# Side-chain swaps in a minibinder against a glycosyl transferase

Our target was a group 1 glycosyl transferase from Alphaproteobacteria.

Target sequence: MRVGILALSAGLILASLPTASDAQRADNDIFPRSTALQQEGQKAQEAGDLNLAIDLYESALAADPRNRSAIIALAQVARAQGLPGKAIGLYREALVLEPNDVVALTGQGEALADKGALELAREKLAEAQRVCGDKCPQVAALEKTIASSASKRVVAAEVLVPKPVVATVGASNQN

Starting minibinder: EEEDDDGGDTGPGDILDTLQQMAIAAKNKDEAALKRLHANRPRSYFGSISFEDFKAKAKRFTKLFQ

The predicted pose of the binder on its target:
Amino acid sequence: MRVGILALSAGLILASLPTASDAQRADNDIFPRSTALQQEGQKAQEAGDLNLAIDLYESALAADPRNRSAIIALAQVARAQGLPGKAIGLYREALVLEPNDVVALTGQGEALADKGALELAREKLAEAQRVCGDKCPQVAALEKTIASSASKRVVAAEVLVPKPVVATVGASNQN
Amino acid sequence: EEEDDDGGDTGPGDILDTLQQMAIAAKNKDEAALKRLHANRPRSYFGSISFEDFKAKAKRFTKLFQ
């Protein structure tokens, strides 16, 4: 085994990595490595390993930033980890790629509701309703999340120190 | 604490562009590019991540491409 072959094997190690031409693909096709990484992320998420899922989804987006399914999956994981600000940003990126993506609209609305931004969450609900109507499952799911978030704020305020916080939650926001 | 939902001081596409450029910079072992990406990182996504953790993340992208 020759050390000079290791210099060429450094090229072998890099041969499996995206080259500049692969990383700069401008065509409309999702780079197949991105799809594979996203599918592995889904397996990790289903297994409950959210940290591995994040690494895989981030790598899928690093391989091809147009992979909207990976953006949305990463946003859903971020929300599940209690990071709704991160989720909101990711859903915004998905909406840049497809403004009428109902999953991204309602997912962003859910993350907004998690932060207590219920007026903004209802704006996303209205946007989703315009795209898919009142009966699509994502609209129903967002409605439930908004209602649950409003209820949790009221209950938490009653347990701790209800007066000003309860008034803020119920103040003028009848939605 | 900032109730703005725009994710701070970055525009559309900045998260995705940053992830892609992190992978490119790590593949090229371009630490200067990684430092610039970290300094200009979308705060809504990366928060206060240290440069060393940011660099480690970028290196994991290149491992996962194999």

Every structure and every shift in binding here came from computation, with nothing measured.

## Design 1: K57E

We began in the binder's third helix, where K57 lay against the target's E58 and formed a salt bridge with it. The swap K57E reversed its charge.

Predicted affinity decreased sharply, and the binder could no longer be placed reliably on the target. Repulsion between the two carboxylates was the likely cause. The starting design remained the parent sequence, the one on which further swaps were made.

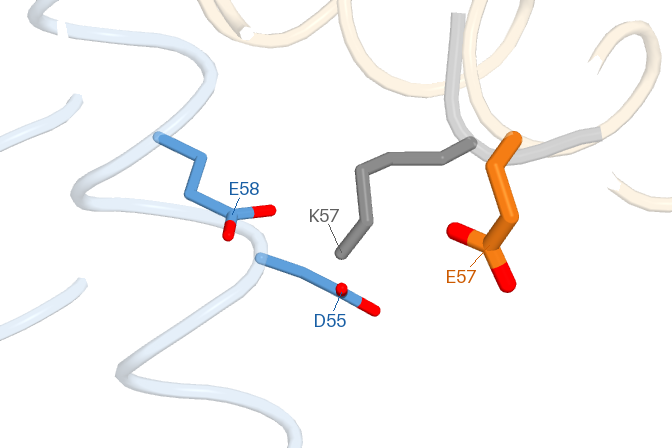
K57E laid onto the parent's pose near target D55 and E58, with the old side chain gray, the new one orange and target residues blue. In every panel, a dashed line is a polar contact in that particular model; the text goes by what most predictions agree on, which may be fewer bonds.

## Design 2: A23R and Y45Q

Next came a pair. A23R replaced a first-helix alanine that grazed target A62. Y45Q replaced a loop tyrosine that hydrogen-bonded to target E58 and nestled against E58, L74, K86 and L90.

This design scored below the parent sequence. The binder shifted, R23 hydrogen-bonded to the backbone of A62, and binder I15 met L90. Q45 kept the bond to E58 but packed only against K86. Losing the ring's broad contact probably hurt, although the two swaps were not separated.

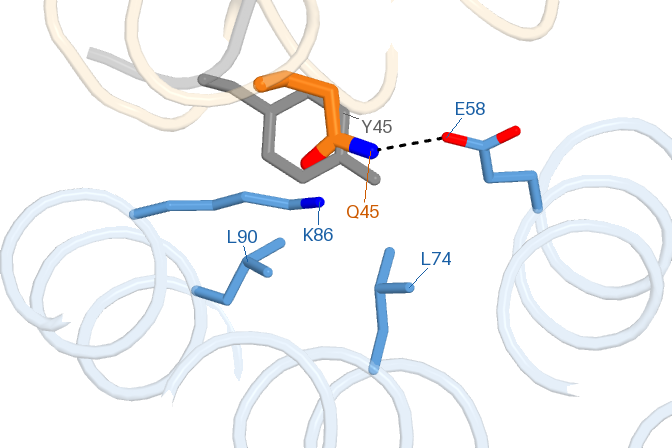
Y45Q among target E58, L74, K86 and L90.

## Design 3: S44A and R60E

The binder's loop residue S44 brushed target K86, while R60, in the third helix, formed a salt bridge with target D55. Here S44A came together with R60E.

The pair badly underperformed the parent sequence in silico, leaving no trustworthy model of the complex. An acid facing D55 was the natural suspect, though a cost from S44A could not be excluded.

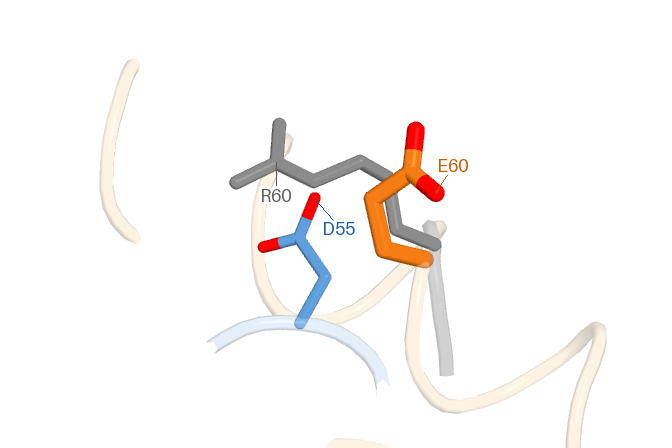
R60E laid onto the parent's pose, beside target D55.

## Design 4: Y45L

Y45L alone put leucine in place of the loop tyrosine that spanned target E58, L74, K86 and L90.

The design was predicted to bind far more weakly. In a shifted pose, L45 touched L90 and made a backbone hydrogen bond with K86, but reached neither E58 nor L74. Hydrophobicity apparently could not stand in for a long, flat side chain with a polar tip.

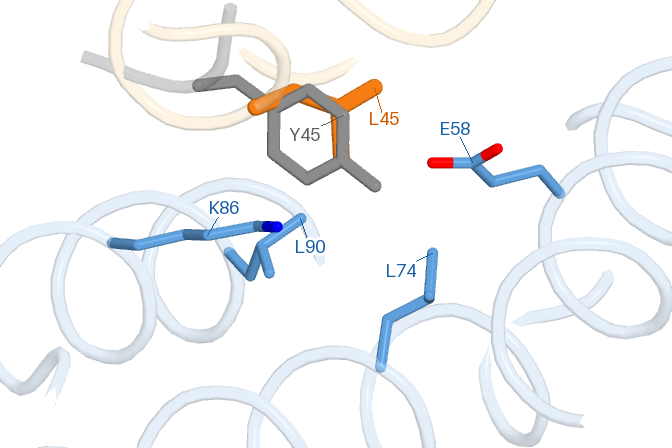
Y45L with target E58, L74, K86 and L90.

## Design 5: D14G and F61L

D14G removed a loop aspartate that had no lasting contact with the target. With it, F61L shrank a third-helix residue resting on target E58, S59 and A62.

Predicted affinity increased, and this became the parent sequence. G14 just reached target E93, while L61 kept E58 and S59 and let go of A62. Removing an acid near E93 may have helped, or leucine may have fitted more comfortably; neither swap could claim the gain alone.

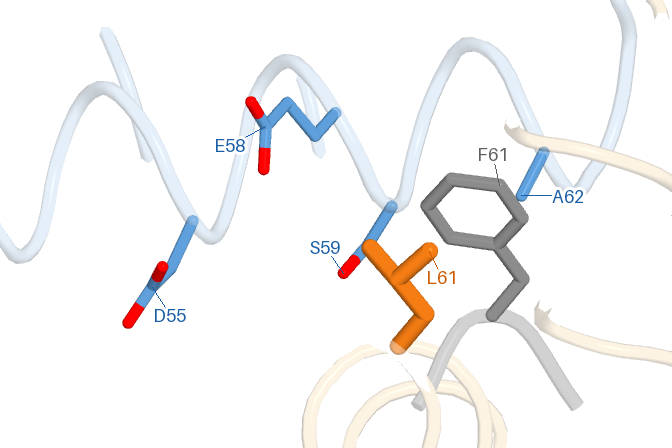
F61L beside target D55, E58, S59 and A62.

## Design 6: L19G and Q20M

In the binder's first helix, L19 leaned on target E58 and L61, and Q20 on target A62 and P65. The swaps were L19G and Q20M.

Together they scored far below the new parent sequence. M20 still met P65, but G19 held no stable contact, and binder R60 lost its packing against target D55. Glycine seemed the likelier culprit, since it both removes a nonpolar side chain and tends to loosen a helix.

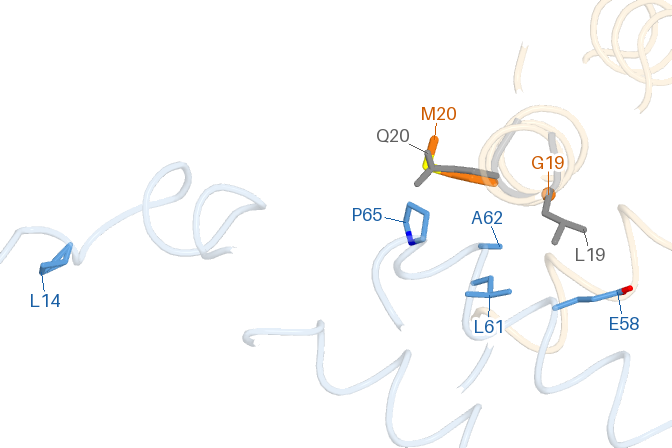
L19G and Q20M facing target L14, E58, L61, A62 and P65.

## Design 7: Q20L

Q20L changed only that glutamine, setting a nonpolar side chain where it had met target A62 and P65.

Predicted affinity was essentially unchanged, and the parent sequence stayed. L20 merely skimmed A62. Binder L64 also lost a backbone hydrogen bond with target R33, and binder F65 left target S59. These contacts seemed to matter little, or their loss was offset.

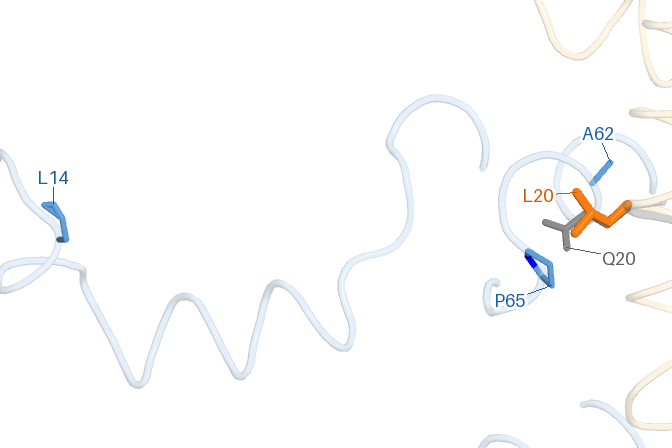
Q20L near target L14, A62 and P65.

## Design 8: Y45N and L64H

Y45N shortened the tyrosine bonded to target E58, which in this parent also made a backbone hydrogen bond with K86. L64H changed a third-helix leucine that lay against target D55, L56 and S59, with a backbone bond to R33.

Predicted affinity was much lower. N45 retained only packing against K86, whereas H64 still found target L37, L56 and S59. That contrast suggested the tyrosine was the greater loss, without clearing the histidine.

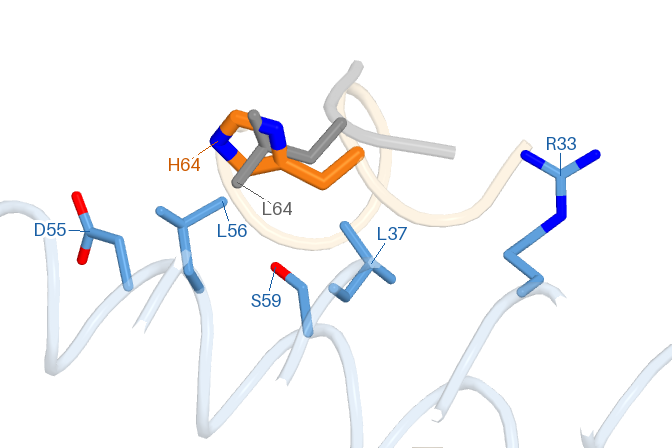
L64H among target R33, L37, D55, L56 and S59.

## Design 9: T10E and Q20Y

The binder's loop residue T10 sat against target R92 and V96, and its Q20 against A62 and P65. T10E added a charge, and Q20Y a ring.

The combination underperformed the parent sequence in silico. E10 found no steady partner, not even the oppositely charged R92, and Y20 only grazed A62 and P65. Since position 20 had tolerated leucine, the lost threonine contacts were a plausible cause, though tyrosine's bulk might have contributed.

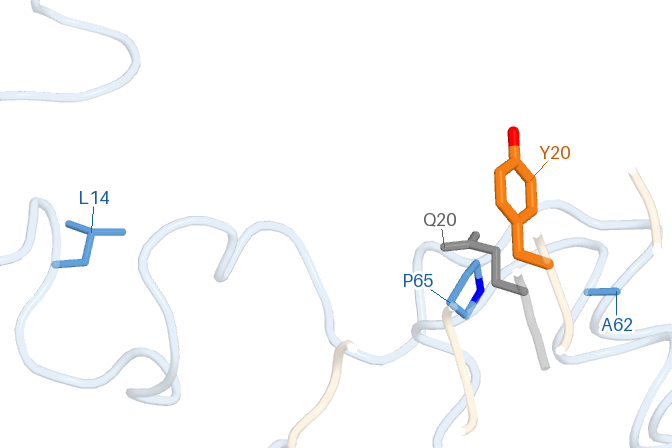
Q20Y beside target L14, A62 and P65.

## Design 10: Y45L

Y45L appeared again, now on the parent sequence carrying G14 and L61, where the tyrosine still touched target E58, L74, K86 and L90.

The result was a large decrease in predicted affinity. L45 rested on K86 and L90 but gave up L74 and E58, hydrogen bond included. Seeing this in two backgrounds strengthened the case that the site favored tyrosine's reach and hydroxyl.

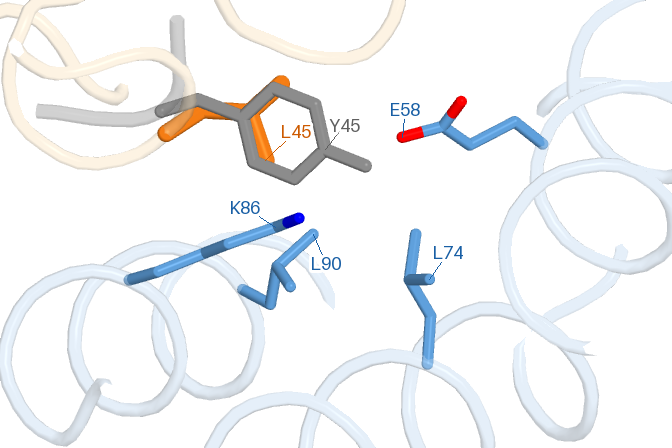
Y45L against target E58, L74, K86 and L90.

## Design 11: Y45R and R60Y

Here two residue types traded places. Y45R put a positive charge where tyrosine had hydrogen-bonded to target E58, and R60Y put a ring where arginine had paired with target D55.

This design scored far below the parent sequence. R45 formed a salt bridge with E58 but came close to the target's positive K86, and Y60 touched D55 without a charge pair. The binder shifted, gaining some contacts and losing others. Repulsion, lost ring packing and the missing R60 bridge could each have contributed.

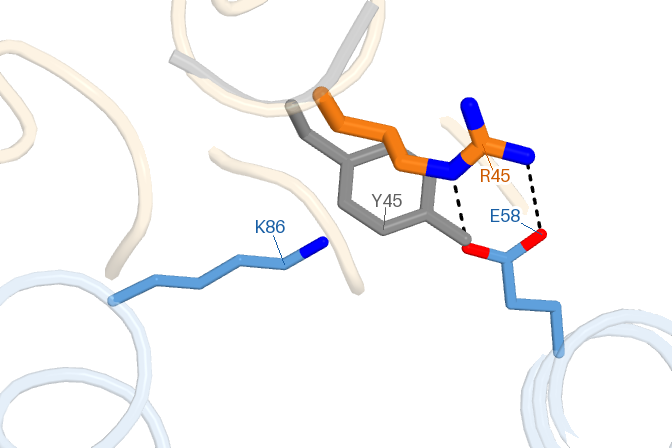
Y45R near target E58 and K86, with the old binder laid onto the new pose.

## Design 12: Y45K and F65S

Y45K placed lysine at the same loop site between target E58 and K86. F65S replaced a third-helix ring that covered target L37, S59, A62 and A63.

The pair was predicted to bind much more weakly. K45 made a salt bridge with E58 but none of tyrosine's packing, and S65 kept only A62 and A63. Binder K57 also gained a bridge to target D55. The added charge pairs apparently could not repay the loss of two aromatic surfaces.

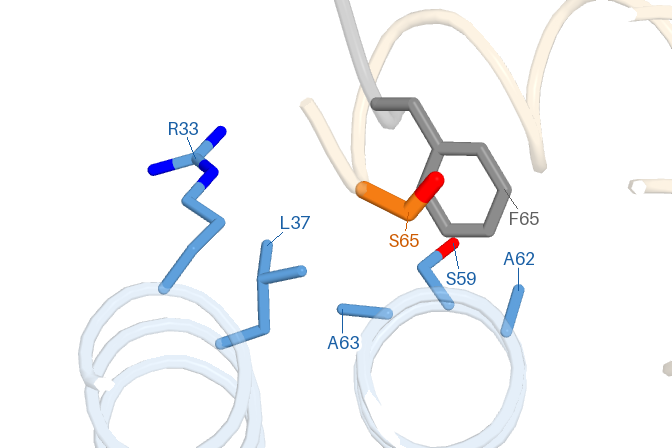
F65S with target R33, L37, S59, A62 and A63.

## Design 13: K57L

K57L exchanged the third-helix lysine, which packed and paired with target E58, for an uncharged leucine.

Predicted affinity was lower than for the parent sequence. L57 made only glancing contact with E58, so the cost probably came from taking a polar partner away from that acid. The penalty was milder than with glutamate, consistent with lost attraction but no added repulsion.

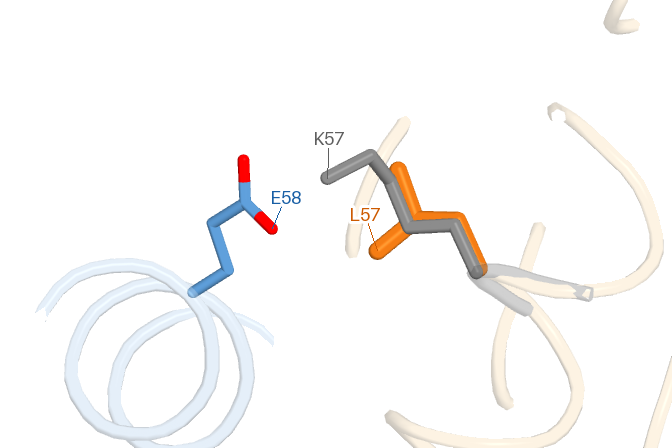
K57L opposite target E58.

## Design 14: L64A

Near the end of the third helix, L64A cut back the leucine that lay on target D55, L56 and S59 and made a backbone bond with R33.

This design outperformed the parent sequence in silico and took its place. A64 moved onto target A62 and A63, which binder F65 vacated. Binder K63 settled against S59, and both K63 and Q66 gained backbone hydrogen bonds with R33. The smaller side chain seemed to let the binder's tail reseat itself.

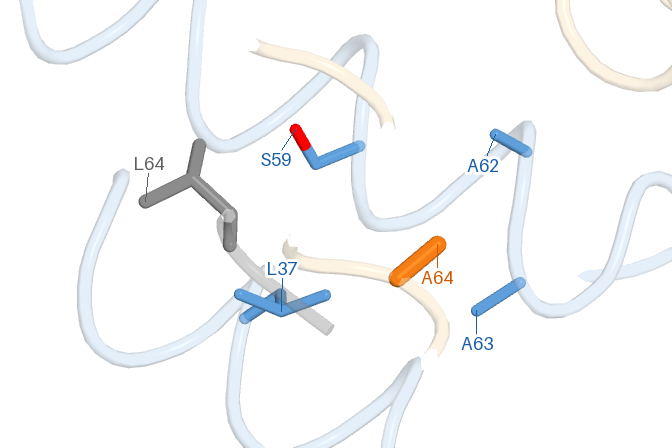
L64A near target L37, S59, A62 and A63, with the old binder laid onto the new pose.

## Design 15: Q66E

The binder's terminal Q66 now made a backbone hydrogen bond with target R33. Q66E gave its side chain a negative charge.

The design scored about level with the parent sequence and was not carried forward. E66 kept the bond and added a salt bridge to R33, while binder D6 gained one to target R92. These contacts did not explain the flat result; perhaps water competed too well for such charges.

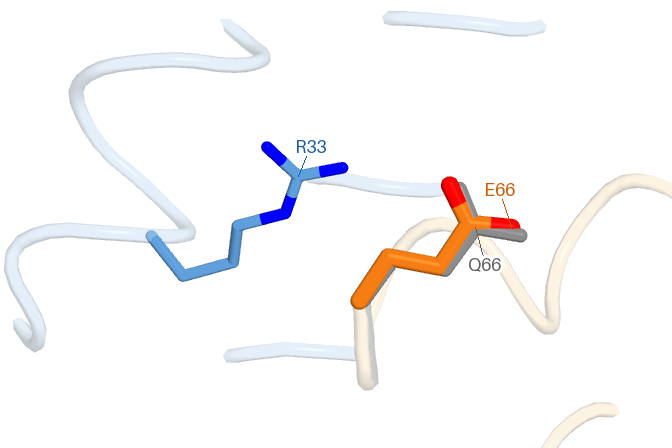
Q66E beside target R33.

## Design 16: K57Y

Back in the third helix, K57Y put tyrosine in place of the lysine paired with target E58.

Predicted affinity hardly moved, so the parent sequence kept its lysine. Y57 lay against E58 and hydrogen-bonded to it, although binder Y45 slipped off target L74 and binder L61 off S59. A neutral donor with good packing could apparently substitute for the salt bridge.

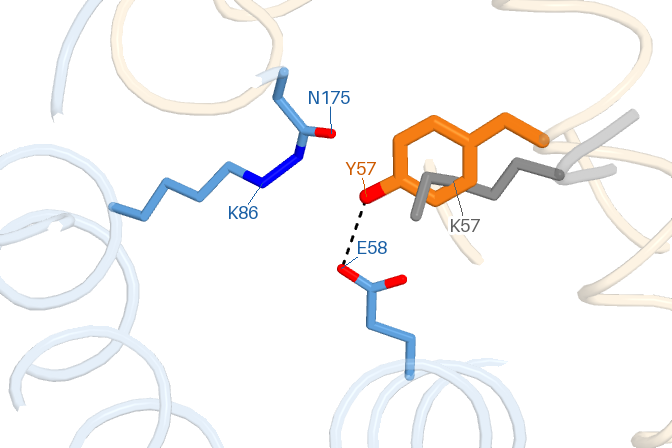
K57Y with target E58, K86 and N175.

## What the predictions favored

The best sequence was design 14, which carried D14G, F61L and L64A and was predicted to bind far more tightly than the start.

Final minibinder: EEEDDDGGDTGPGGILDTLQQMAIAAKNKDEAALKRLHANRPRSYFGSISFEDFKAKAKRLTKAFQ

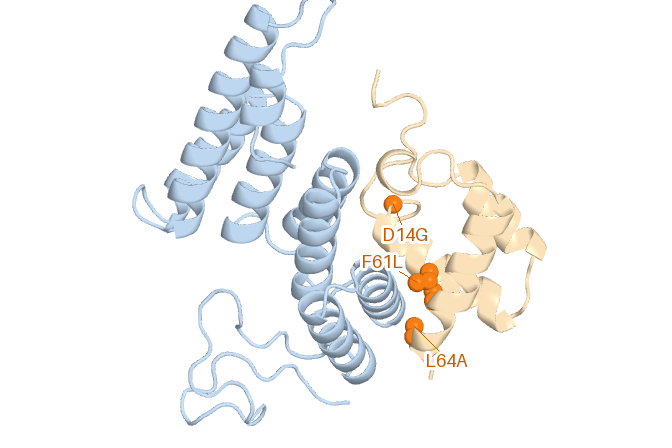
The final complex, with the target pale blue, the binder pale orange and the side chains that differ from the start as orange spheres.

So what did this target want? Most consistently, the predictions favored tyrosine at binder position 45, bonding to target E58 while covering L74, K86 and L90. They also favored a hydrogen-bond donor at 57, lysine or tyrosine, for that same E58. Paired swaps suggested, less firmly, keeping arginine at 60 for target D55, leucine at 19 for target E58 and L61, and threonine at 10 for target R92 and V96. Binder I15 and L16 supplied further nonpolar contact but were never varied.

Smaller residues were favored at 64 and, as a pair, at 14 and 61, while 20 tolerated leucine and 66 glutamate. The predictions argued against placing acids opposite the target's E58 or, probably, D55, and against trading the ring at binder position 45 for a salt bridge.